# Design review: a nanobody against Enhancer of rudimentary homolog

The starting design is a 122-residue nanobody that lays its CDR2 along a strand of the target, Enhancer of rudimentary homolog from flowering plants (Mesangiospermae). All structures and binding outcomes here are computed, not measured.

Target sequence: MANRHTIILMQTSQNRATRTFMDYDSISQAMDGICGLYERKLKELNPAVRNITYDIADLYNFIDGLADMCALVYDHSVKAYLPYDRQWIKQRTFQQLKKLAH

Starting design: DVQLVESGGGLVQPGGSLRLSCAASGFAVRDYEMGWFRQAPGKEREFIGAIEPFENIIFYAVSVKGRFTISRDNSKNTLYLQMNSLRPEDTAVYYCAALETDADTGEETRYWGQGTLVTVSS

Backbone model:
Amino acid sequence: MANRHTIILMQTSQNRATRTFMDYDSISQAMDGICGLYERKLKELNPAVRNITYDIADLYNFIDGLADMCALVYDHSVKAYLPYDRQWIKQRTFQQLKKLAH
Amino acid sequence: DVQLVESGGGLVQPGGSLRLSCAASGFAVRDYEMGWFRQAPGKEREFIGAIEPFENIIFYAVSVKGRFTISRDNSKNTLYLQMNSLRPEDTAVYYCAALETDADTGEETRYWGQGTLVTVSS
């Protein structure tokens, strides 16, 4: 199965030195990675809390709070990376979180 | 053989509470992602929430957050759904689900219980 290599570009604050990227073998893994970033932040902010809980509004607030974010996803038919914006990322993370339903 | 059996459904008045149980066999509940869904007559199945394997990280649908709580008891191999402040719109058949992901291939297999009916009516 040919997975689509996915690069997440983000800037976490208004400081340009916070620009970073992460890359993943697939869109699914990239969306898991983004959710994992938020979940790690929740654990760090709440180290004594046994049960970490959130909903889609919480995740969207986290994503919207980043100064900048986009994805580059490899397309095998075009043989190039295609860009996707923050709204696309939000939609895909929501689908990933509901993967039991698939 | 993986099996999920829901119980605890019934008739409850608005504002009431009910706890659903999902007894699992054939796997340990801490090892799989597990969750709850519901389906009202004539409607599509609705996601309620899910708990990650090994960790107590729980994701809820906005419609139920604050009212419903998912928990797991590893010693009883059981997943729970505590439902508080119930409303008539919570009337549905409630299903427990588990997701097995093959560590080598990434193949996903989903298991479902038969459901338990919850009716919220005065």
């Amino acid at each position: 199965m040919a997975n689509r290599h996915t690069i997440i570009l983000m800037q976490t604050s208004q400081n340009r030195a916070t620009r970073t990227f992460m890359d993943y073998d697939s869109i699914s893994q990239a969306m898991d990675g983004i959710c994992g970033l938020y979940e790690r932040k929740l654990k760090e902010l709440n180290p004594a809390v046994r049960n970490i809980t959130y909903d889609i509004a919480d995740l969207y607030n986290f994503i919207d709070g980043l100064a900048d974010m986009c994805a580059l996803v490899y397309d095998h038919s075009v043989k190039a990376y295609l860009p996707y914006d923050r709204q696309w990322i939000k939609q895909r993370t929501f689908q990933q979180l509901k993967k039991l339903a698939h | 053989d993986v099996q999920l059996v829901e119980s605890g459904g019934g008739l409850v008045q608005p504002g009431g509470s009910l706890r659903l149980s999902c007894a699992a066999s054939g796997f340990a509940v801490r090892d799989y992602e597990m969750g709850w869904f519901r389906q009202a007559p004539g409607k599509e199945r609705e996601f309620i929430g899910a708990i990650e394997p090994f960790e107590n990280i729980i994701f809820y649908a906005v419609s139920v957050k604050g009212r419903f709580t998912i928990s797991r008891d590893n010693s009883k191999n059981t997943l729970y759904l505590q439902m508080n402040s119930l409303r008539p719109e919570d009337t549905a058949v409630y299903y427990c689900a588990a997701l097995e992901t093959d560590a080598d291939t990434g193949e996903e297999t989903r298991y479902w219980g038969q459901g338990t009916l919850v009716t919220v009516s005065s």

Numbering is sequential along each chain and follows no antibody scheme. Binder Asn56, Ile58 and Tyr60 make backbone hydrogen bonds with the strand at target Ile52 and Tyr54. Nearby, CDR1, CDR3 and the framework's Phe37 and Phe47 meet the target's C-terminal end, Lys98 to His102.

Each trial swaps binder residues in the working design, the best so far, and swaps carry forward only where stated.

## 1. Positions 57 and 110

This trial puts tryptophan in place of Ile57, which rests against target Glu39 and Lys43, and tyrosine in place of Arg110, which hydrogen-bonds to the backbone of target Lys99 and Leu100. The variant is predicted to bind less strongly than the working design. It has no reliable pose, so contacts cannot explain the loss.

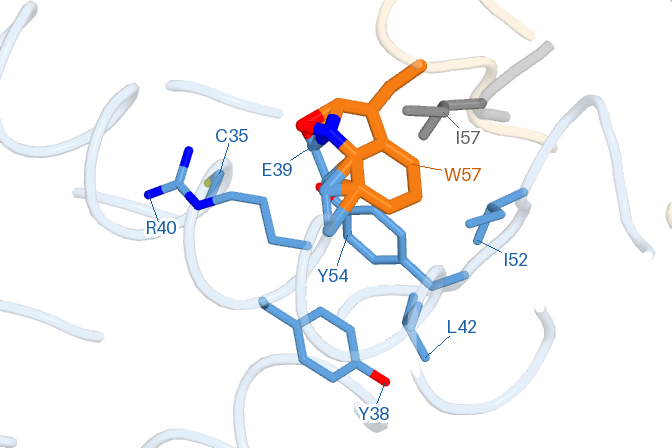
Tryptophan in place of Ile57 near target Glu39, Ile52 and Tyr54, with the old side chain gray, the new one orange and target residues blue. In every panel, a dashed line is a polar contact in that particular model; the discussion ignores those that don't recur across predictions.

## 2. Positions 52, 56 and 57

Aspartate goes in place of both Glu52, close to target Glu39, and Asn56, hydrogen-bonded to target Asn51. Valine goes in place of Ile57, beside target Glu39 and Lys43. Predicted binding deteriorates. The pose is uncertain, but extra negative charge may suit this region poorly.

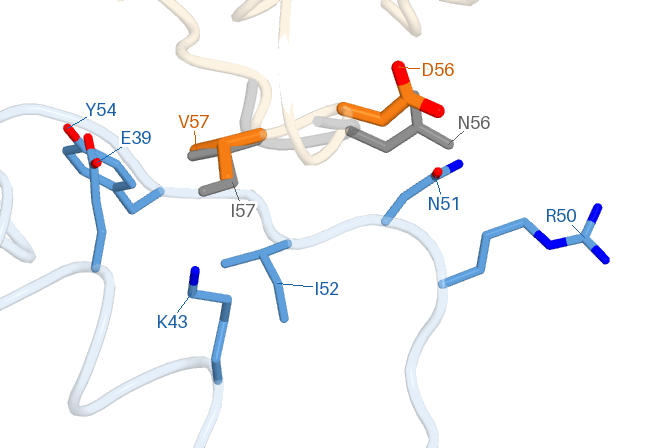
Valine in place of Ile57 and aspartate in place of Asn56, overlaid on the earlier pose near target Glu39, Lys43 and Asn51.

## 3. Positions 59 and 110

Aspartate goes in place of Phe59, which nestles among target Tyr54, Ile56, Phe94 and Leu97, and glutamine in place of Arg110, at the target's C-terminus. The complex is expected to form less readily. No dependable arrangement emerges, possibly because a carboxylate is costly to bury among hydrophobic side chains.

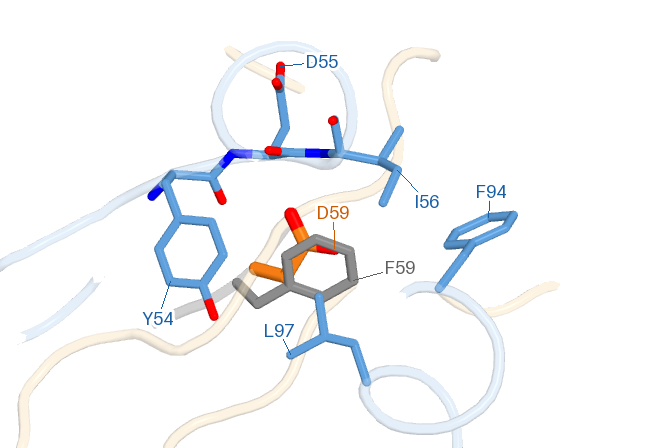
Aspartate in place of Phe59, overlaid on the earlier pose near target Tyr54, Phe94 and Leu97.

## 4. Positions 53 and 107

The swaps are alanine in place of Pro53 in CDR2 and glycine in place of Glu107 in CDR3. Neither old residue touches the target consistently. The variant is predicted to bind more strongly and becomes the working design. The new residues also lack steady contacts, so the interface does not explain the gain, though altered loop flexibility might.

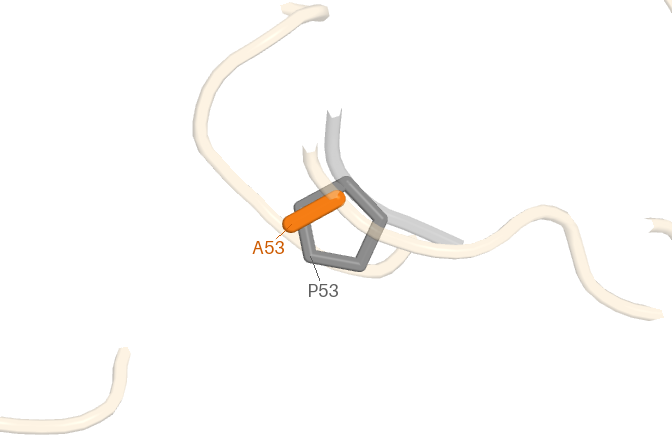
Alanine in place of Pro53, with no target residue near enough to draw.

## 5. Positions 58 and 59

Threonine goes in place of Ile58, which lies against target Asn51 and Thr53, and lysine in place of Phe59, in the hydrophobic patch around target Leu97. Computed binding deteriorates sharply. The binder cannot be placed with confidence, perhaps because both swaps put polar groups where nonpolar side chains supply the packing.

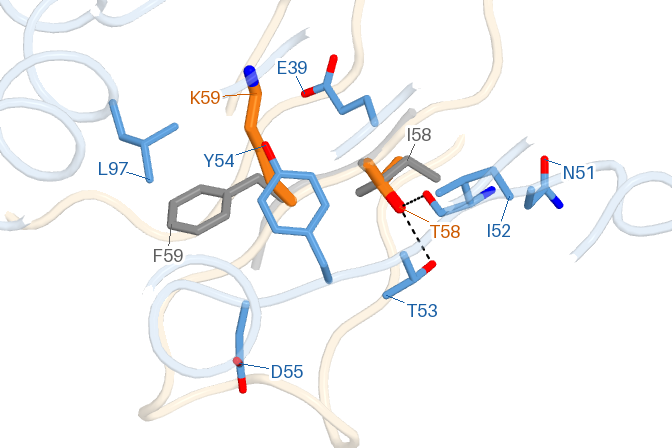
Lysine in place of Phe59 and threonine in place of Ile58, near target Thr53, Tyr54 and Leu97.

## 6. Positions 55 and 110

Tryptophan goes in place of Glu55, salt-bridged to target Lys43, and threonine in place of Arg110, which holds the target's C-terminal backbone. The complex is predicted to form far less readily. Its geometry is unresolved, but tryptophan cannot make a salt bridge, and threonine probably lacks arginine's reach.

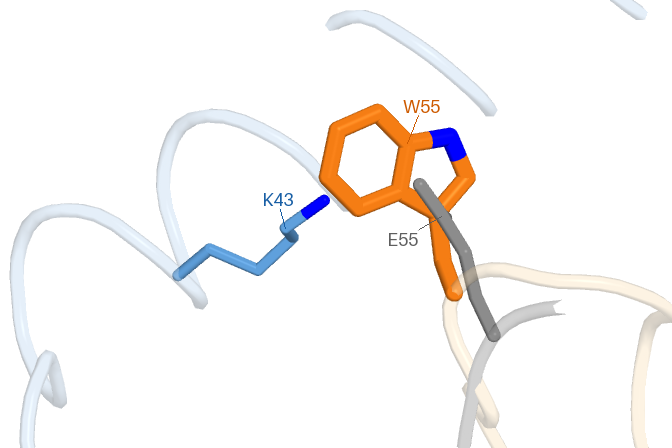
Tryptophan in place of Glu55, overlaid on the earlier pose beside target Lys43.

## 7. Positions 59 and 99

This trial puts tryptophan in place of Phe59, in the hydrophobic patch, and tyrosine in place of CDR3's Leu99, which touches target Lys99. The variant is expected to bind far less strongly than the working design. There is no trustworthy pose to inspect, though either larger ring could crowd its site.

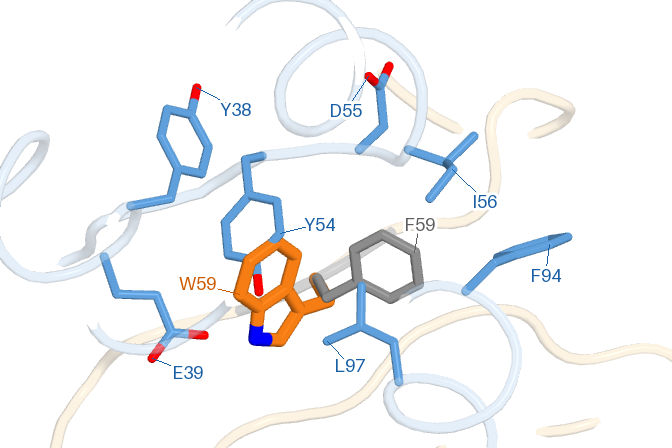
Tryptophan in place of Phe59, overlaid on the earlier pose near target Tyr54, Ile56 and Phe94.

## 8. Positions 35, 58 and 99

Glutamate goes in place of Gly35, which grazes target Leu100, leucine in place of Ile58, on the target strand, and phenylalanine in place of Leu99, against target Lys99. Modelled binding deteriorates greatly. No convincing pose results. A charge beside the target's leucine is one possible cause, and losing isoleucine's strand-favoring branched shape is another.

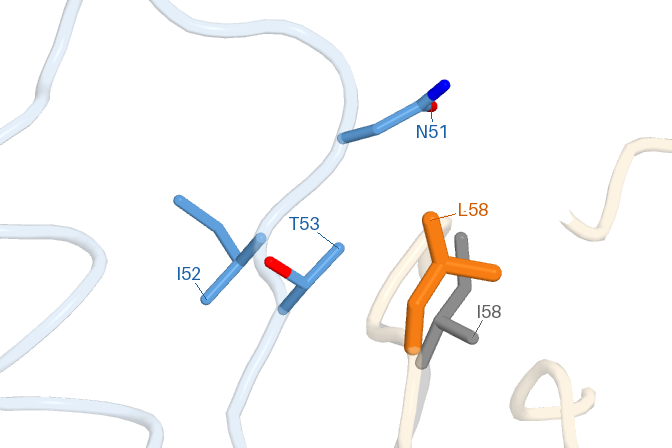
Leucine in place of Ile58, overlaid on the earlier pose along target Asn51, Ile52 and Thr53.

## 9. Positions 53, 56 and 110

Proline returns in place of Ala53, which has no steady contact. Aspartate goes in place of Asn56, bonded to target Asn51, and asparagine in place of Arg110, against target His102. The complex is expected to form much less readily. With the pose in doubt, the reversal cannot be separated from the two interface swaps.

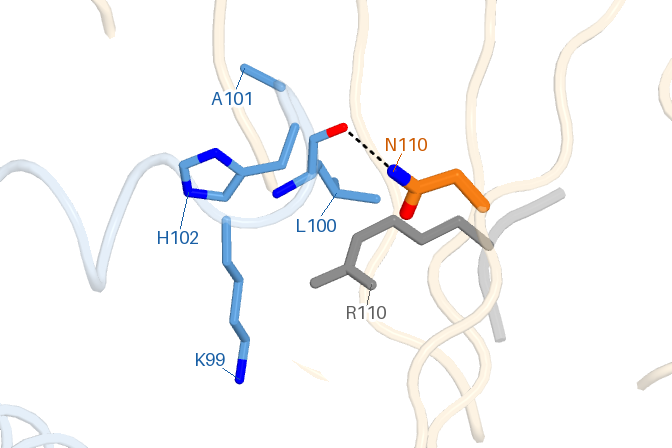
Asparagine in place of Arg110, near target Lys99 through His102.

## 10. Positions 57, 59 and 99

Tryptophan goes in place of Ile57, against target Glu39 and Lys43, arginine in place of Phe59, in the hydrophobic patch, and isoleucine in place of Leu99, beside target Lys99. The variant is predicted to bind far less strongly. Its placement is unreliable, plausibly reflecting bulk at binder position 57 or charge at 59.

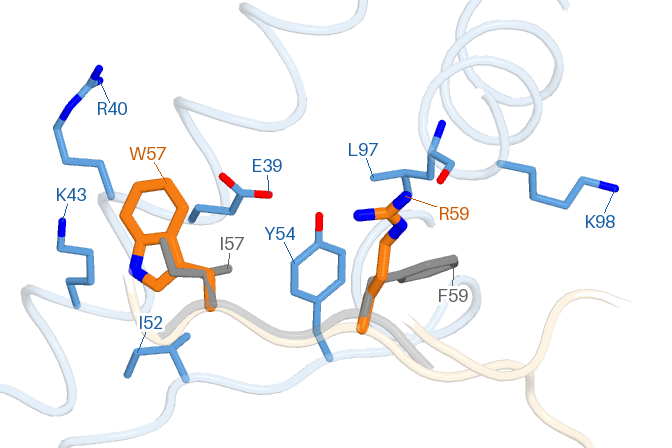
Arginine in place of Phe59 and tryptophan in place of Ile57, overlaid on the earlier pose near target Glu39, Tyr54 and Leu97.

## 11. Positions 32, 52 and 54

Lysine goes in place of Glu52, which sits near the like-charged target Glu39. Leucine goes in place of Tyr32 and glycine in place of Phe54, where neither old residue has a steady contact. Predicted binding improves greatly, and all three swaps enter the working design.

Binder Lys52 now forms a salt bridge with target Glu39, while binder Lys65 loses its bridge to target Asp55. The new leucine and glycine make no lasting contact. Turning repulsion into attraction is the likeliest explanation, although the lysine is not tested alone.

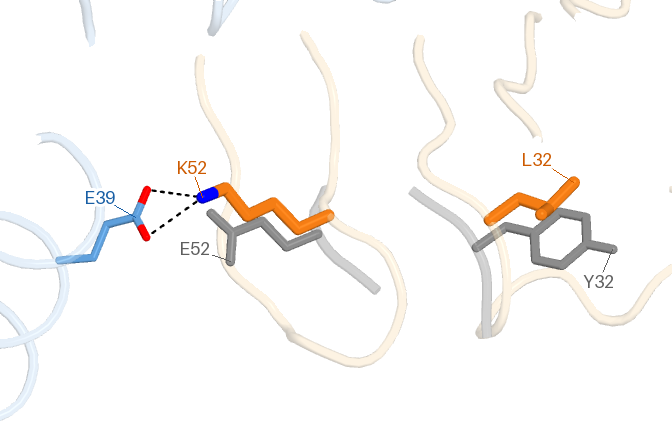
Lysine in place of Glu52 and leucine in place of Tyr32, with target Glu39.

## 12. Positions 58 and 59

Phenylalanine goes in place of Ile58, against target Asn51 and Thr53, and valine in place of Phe59, in the hydrophobic patch. The complex is predicted to form less readily.

Binder Phe58 keeps the strand contacts, but Val59 reaches only target Tyr54 and Leu97, giving up Asp55, Ile56 and Phe94. Valine probably underfills the patch, even though binder Phe47 and Tyr60 pick up contacts with target Ile56.

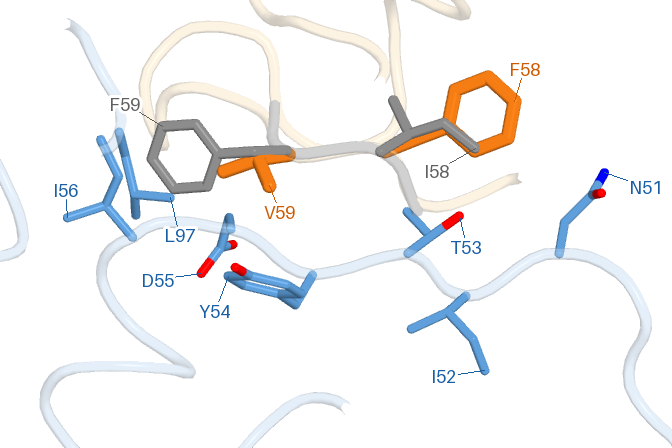
Phenylalanine in place of Ile58 and valine in place of Phe59, near target Thr53, Tyr54 and Leu97.

## 13. Positions 35, 57 and 98

Alanine goes in place of Gly35 and phenylalanine in place of Ala98, both at the edge of target Leu100. Leucine goes in place of Ile57, which touches target Glu39, Lys43 and Ile52. The variant is expected to bind far less strongly than the working design.

Binder Leu57 trades target Lys43 for Tyr54, and binder Phe98 only brushes the target. Binder Ala35 now presses on target Leu100, while binder Phe37 loses target Leu100 and Ala101. The added bulk may shift the target's helix end.

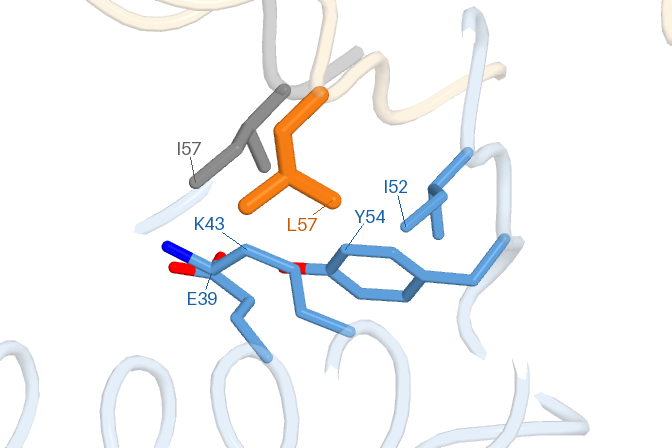
Leucine in place of Ile57, near target Glu39, Lys43, Ile52 and Tyr54.

## 14. Positions 35 and 59

Tryptophan goes in place of Gly35, just within reach of target Leu100, and isoleucine in place of Phe59, in the hydrophobic patch. Computed binding deteriorates sharply.

Binder Trp35 hydrogen-bonds to the backbone of target Leu97 and contacts target Lys99 and Leu100. However, binder Ile59 retains only target Tyr54 and Leu97, and binder Arg110 loses its bond to target Lys99. The new contacts apparently cannot offset these losses.

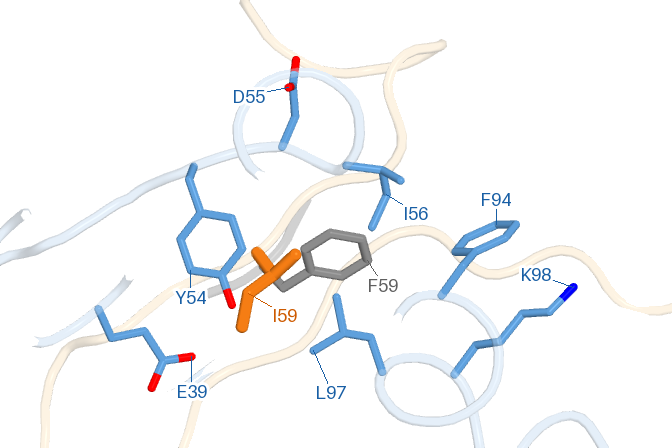
Isoleucine in place of Phe59, near target Tyr54, Ile56, Phe94 and Leu97.

## 15. Positions 33 and 34

In CDR1, tyrosine goes in place of Glu33, salt-bridged to target Lys99, and glutamine in place of Met34, which skims target Leu100. The complex is predicted to form far less readily.

Binder Tyr33 lies against target Lys99 and Leu100 and bonds to the backbone of target Leu97, while binder Gln34 stays marginal. The missing salt bridge is a likely cost, though binder Asn56 also loses its hydrogen bond to target Asn51.

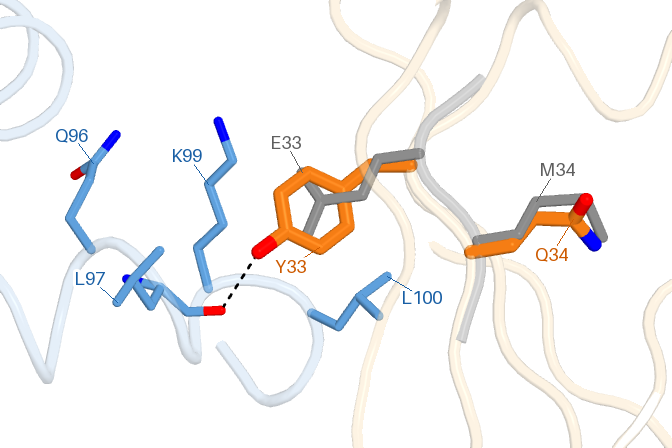
Tyrosine in place of Glu33 and glutamine in place of Met34, near target Leu97, Lys99 and Leu100.

## 16. Positions 35 and 57

This trial puts lysine in place of Gly35, which grazes target Leu100, and tryptophan in place of Ile57, against target Glu39, Lys43 and Ile52. The variant is predicted to bind much less strongly. No clear pose emerges, and crowding at either site is a plausible cause.

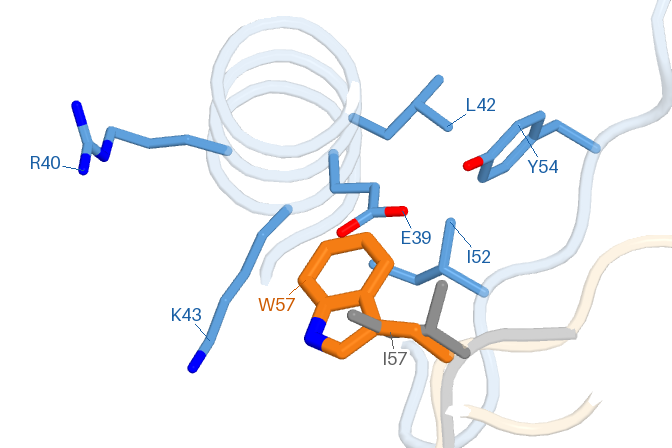
Tryptophan in place of Ile57, near target Glu39, Lys43 and Ile52.

## 17. Positions 52 and 103

Arginine goes in place of Lys52, paired with target Glu39, and isoleucine in place of CDR3's Ala103, which has no steady contact. Modelled binding deteriorates.

Binder Arg52 keeps the salt bridge, and Ile103 finds no steady partner. Binder Lys65 regains its bridge to target Asp55, while binder Ile58 loses target Asn51. These mixed changes do not clearly explain the decline.

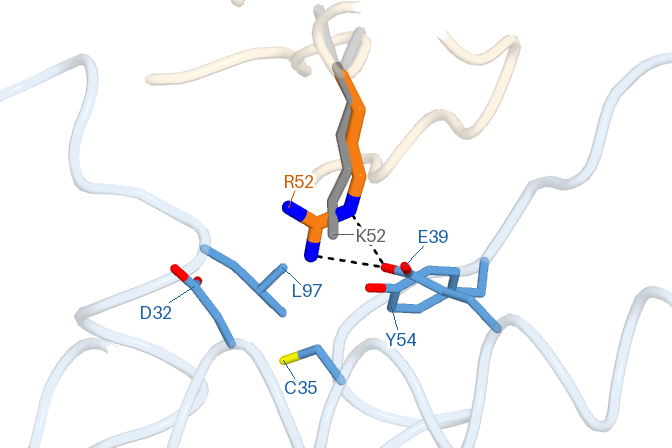
Arginine in place of Lys52, near target Glu39, Tyr54 and Leu97.

## 18. Positions 55, 56 and 110

Aspartate goes in place of both Glu55, paired with target Lys43, and Asn56, bonded to target Asn51. Histidine goes in place of Arg110, on the target's C-terminal backbone. The complex is expected to form far less readily.

Binder Asp55 keeps the salt bridge and His110 the bonds to the backbone. Target Asn51, however, loses its hydrogen bond with binder position 56 and its contact with binder Ile58. That suggests a loosened strand end, though no swap is isolated.

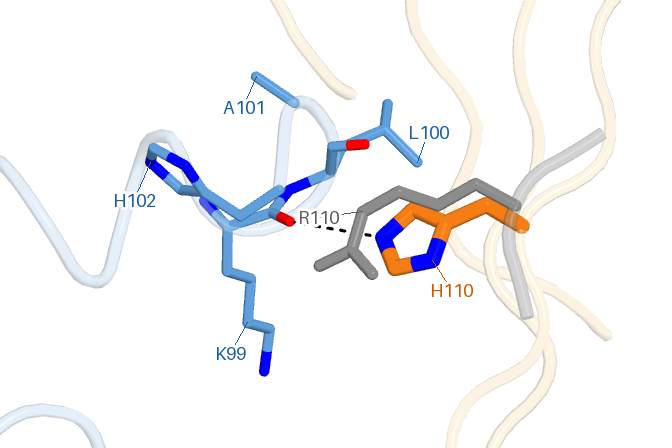
Histidine in place of Arg110, near target Lys99 through His102.

## The resulting design

The best design comes from trial 11: DVQLVESGGGLVQPGGSLRLSCAASGFAVRDLEMGWFRQAPGKEREFIGAIKAGENIIFYAVSVKGRFTISRDNSKNTLYLQMNSLRPEDTAVYYCAALETDADTGGETRYWGQGTLVTVSS

It carries leucine in place of Tyr32, lysine in place of Glu52, alanine in place of Pro53, and glycine in place of both Phe54 and Glu107. Its interface is modelled with confidence, and it is predicted to bind far more strongly than the starting design.

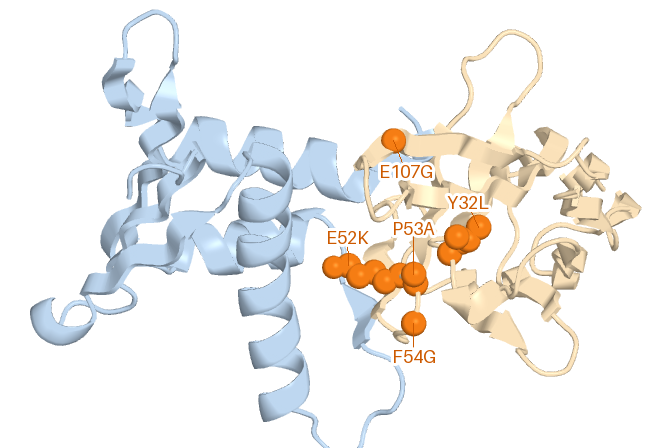
The whole final complex, with the target pale blue, the binder pale orange and side chains that differ from the start as orange spheres.

## What this target wants

Every trial combines swaps, so preferences at single positions are inferences. The predictions favor a binder that pairs its backbone with target Ile52 and Tyr54, with asparagine at 56 and isoleucine at 57 and 58. They favor phenylalanine at 59 for the hydrophobic patch, since variants with smaller, larger or charged residues there all fare worse.

Around that core, they favor complementary charges: binder Lys52 with target Glu39, binder Glu55 with target Lys43, binder Glu33 with target Lys99, and binder Lys65 with target Asp58. At the target's C-terminal end, they favor binder Arg110 on the backbone, nonpolar packing from binder Phe37, Phe47, Ala97 and Leu99, and the room left by binder Gly35.

The predictions argue against acidic residues at binder positions 52 and 56, tryptophan at 57 and any added side chain at 35. They also suggest that extra contacts are a poor trade when they cost the hydrophobic fit or the salt bridge to target Lys99.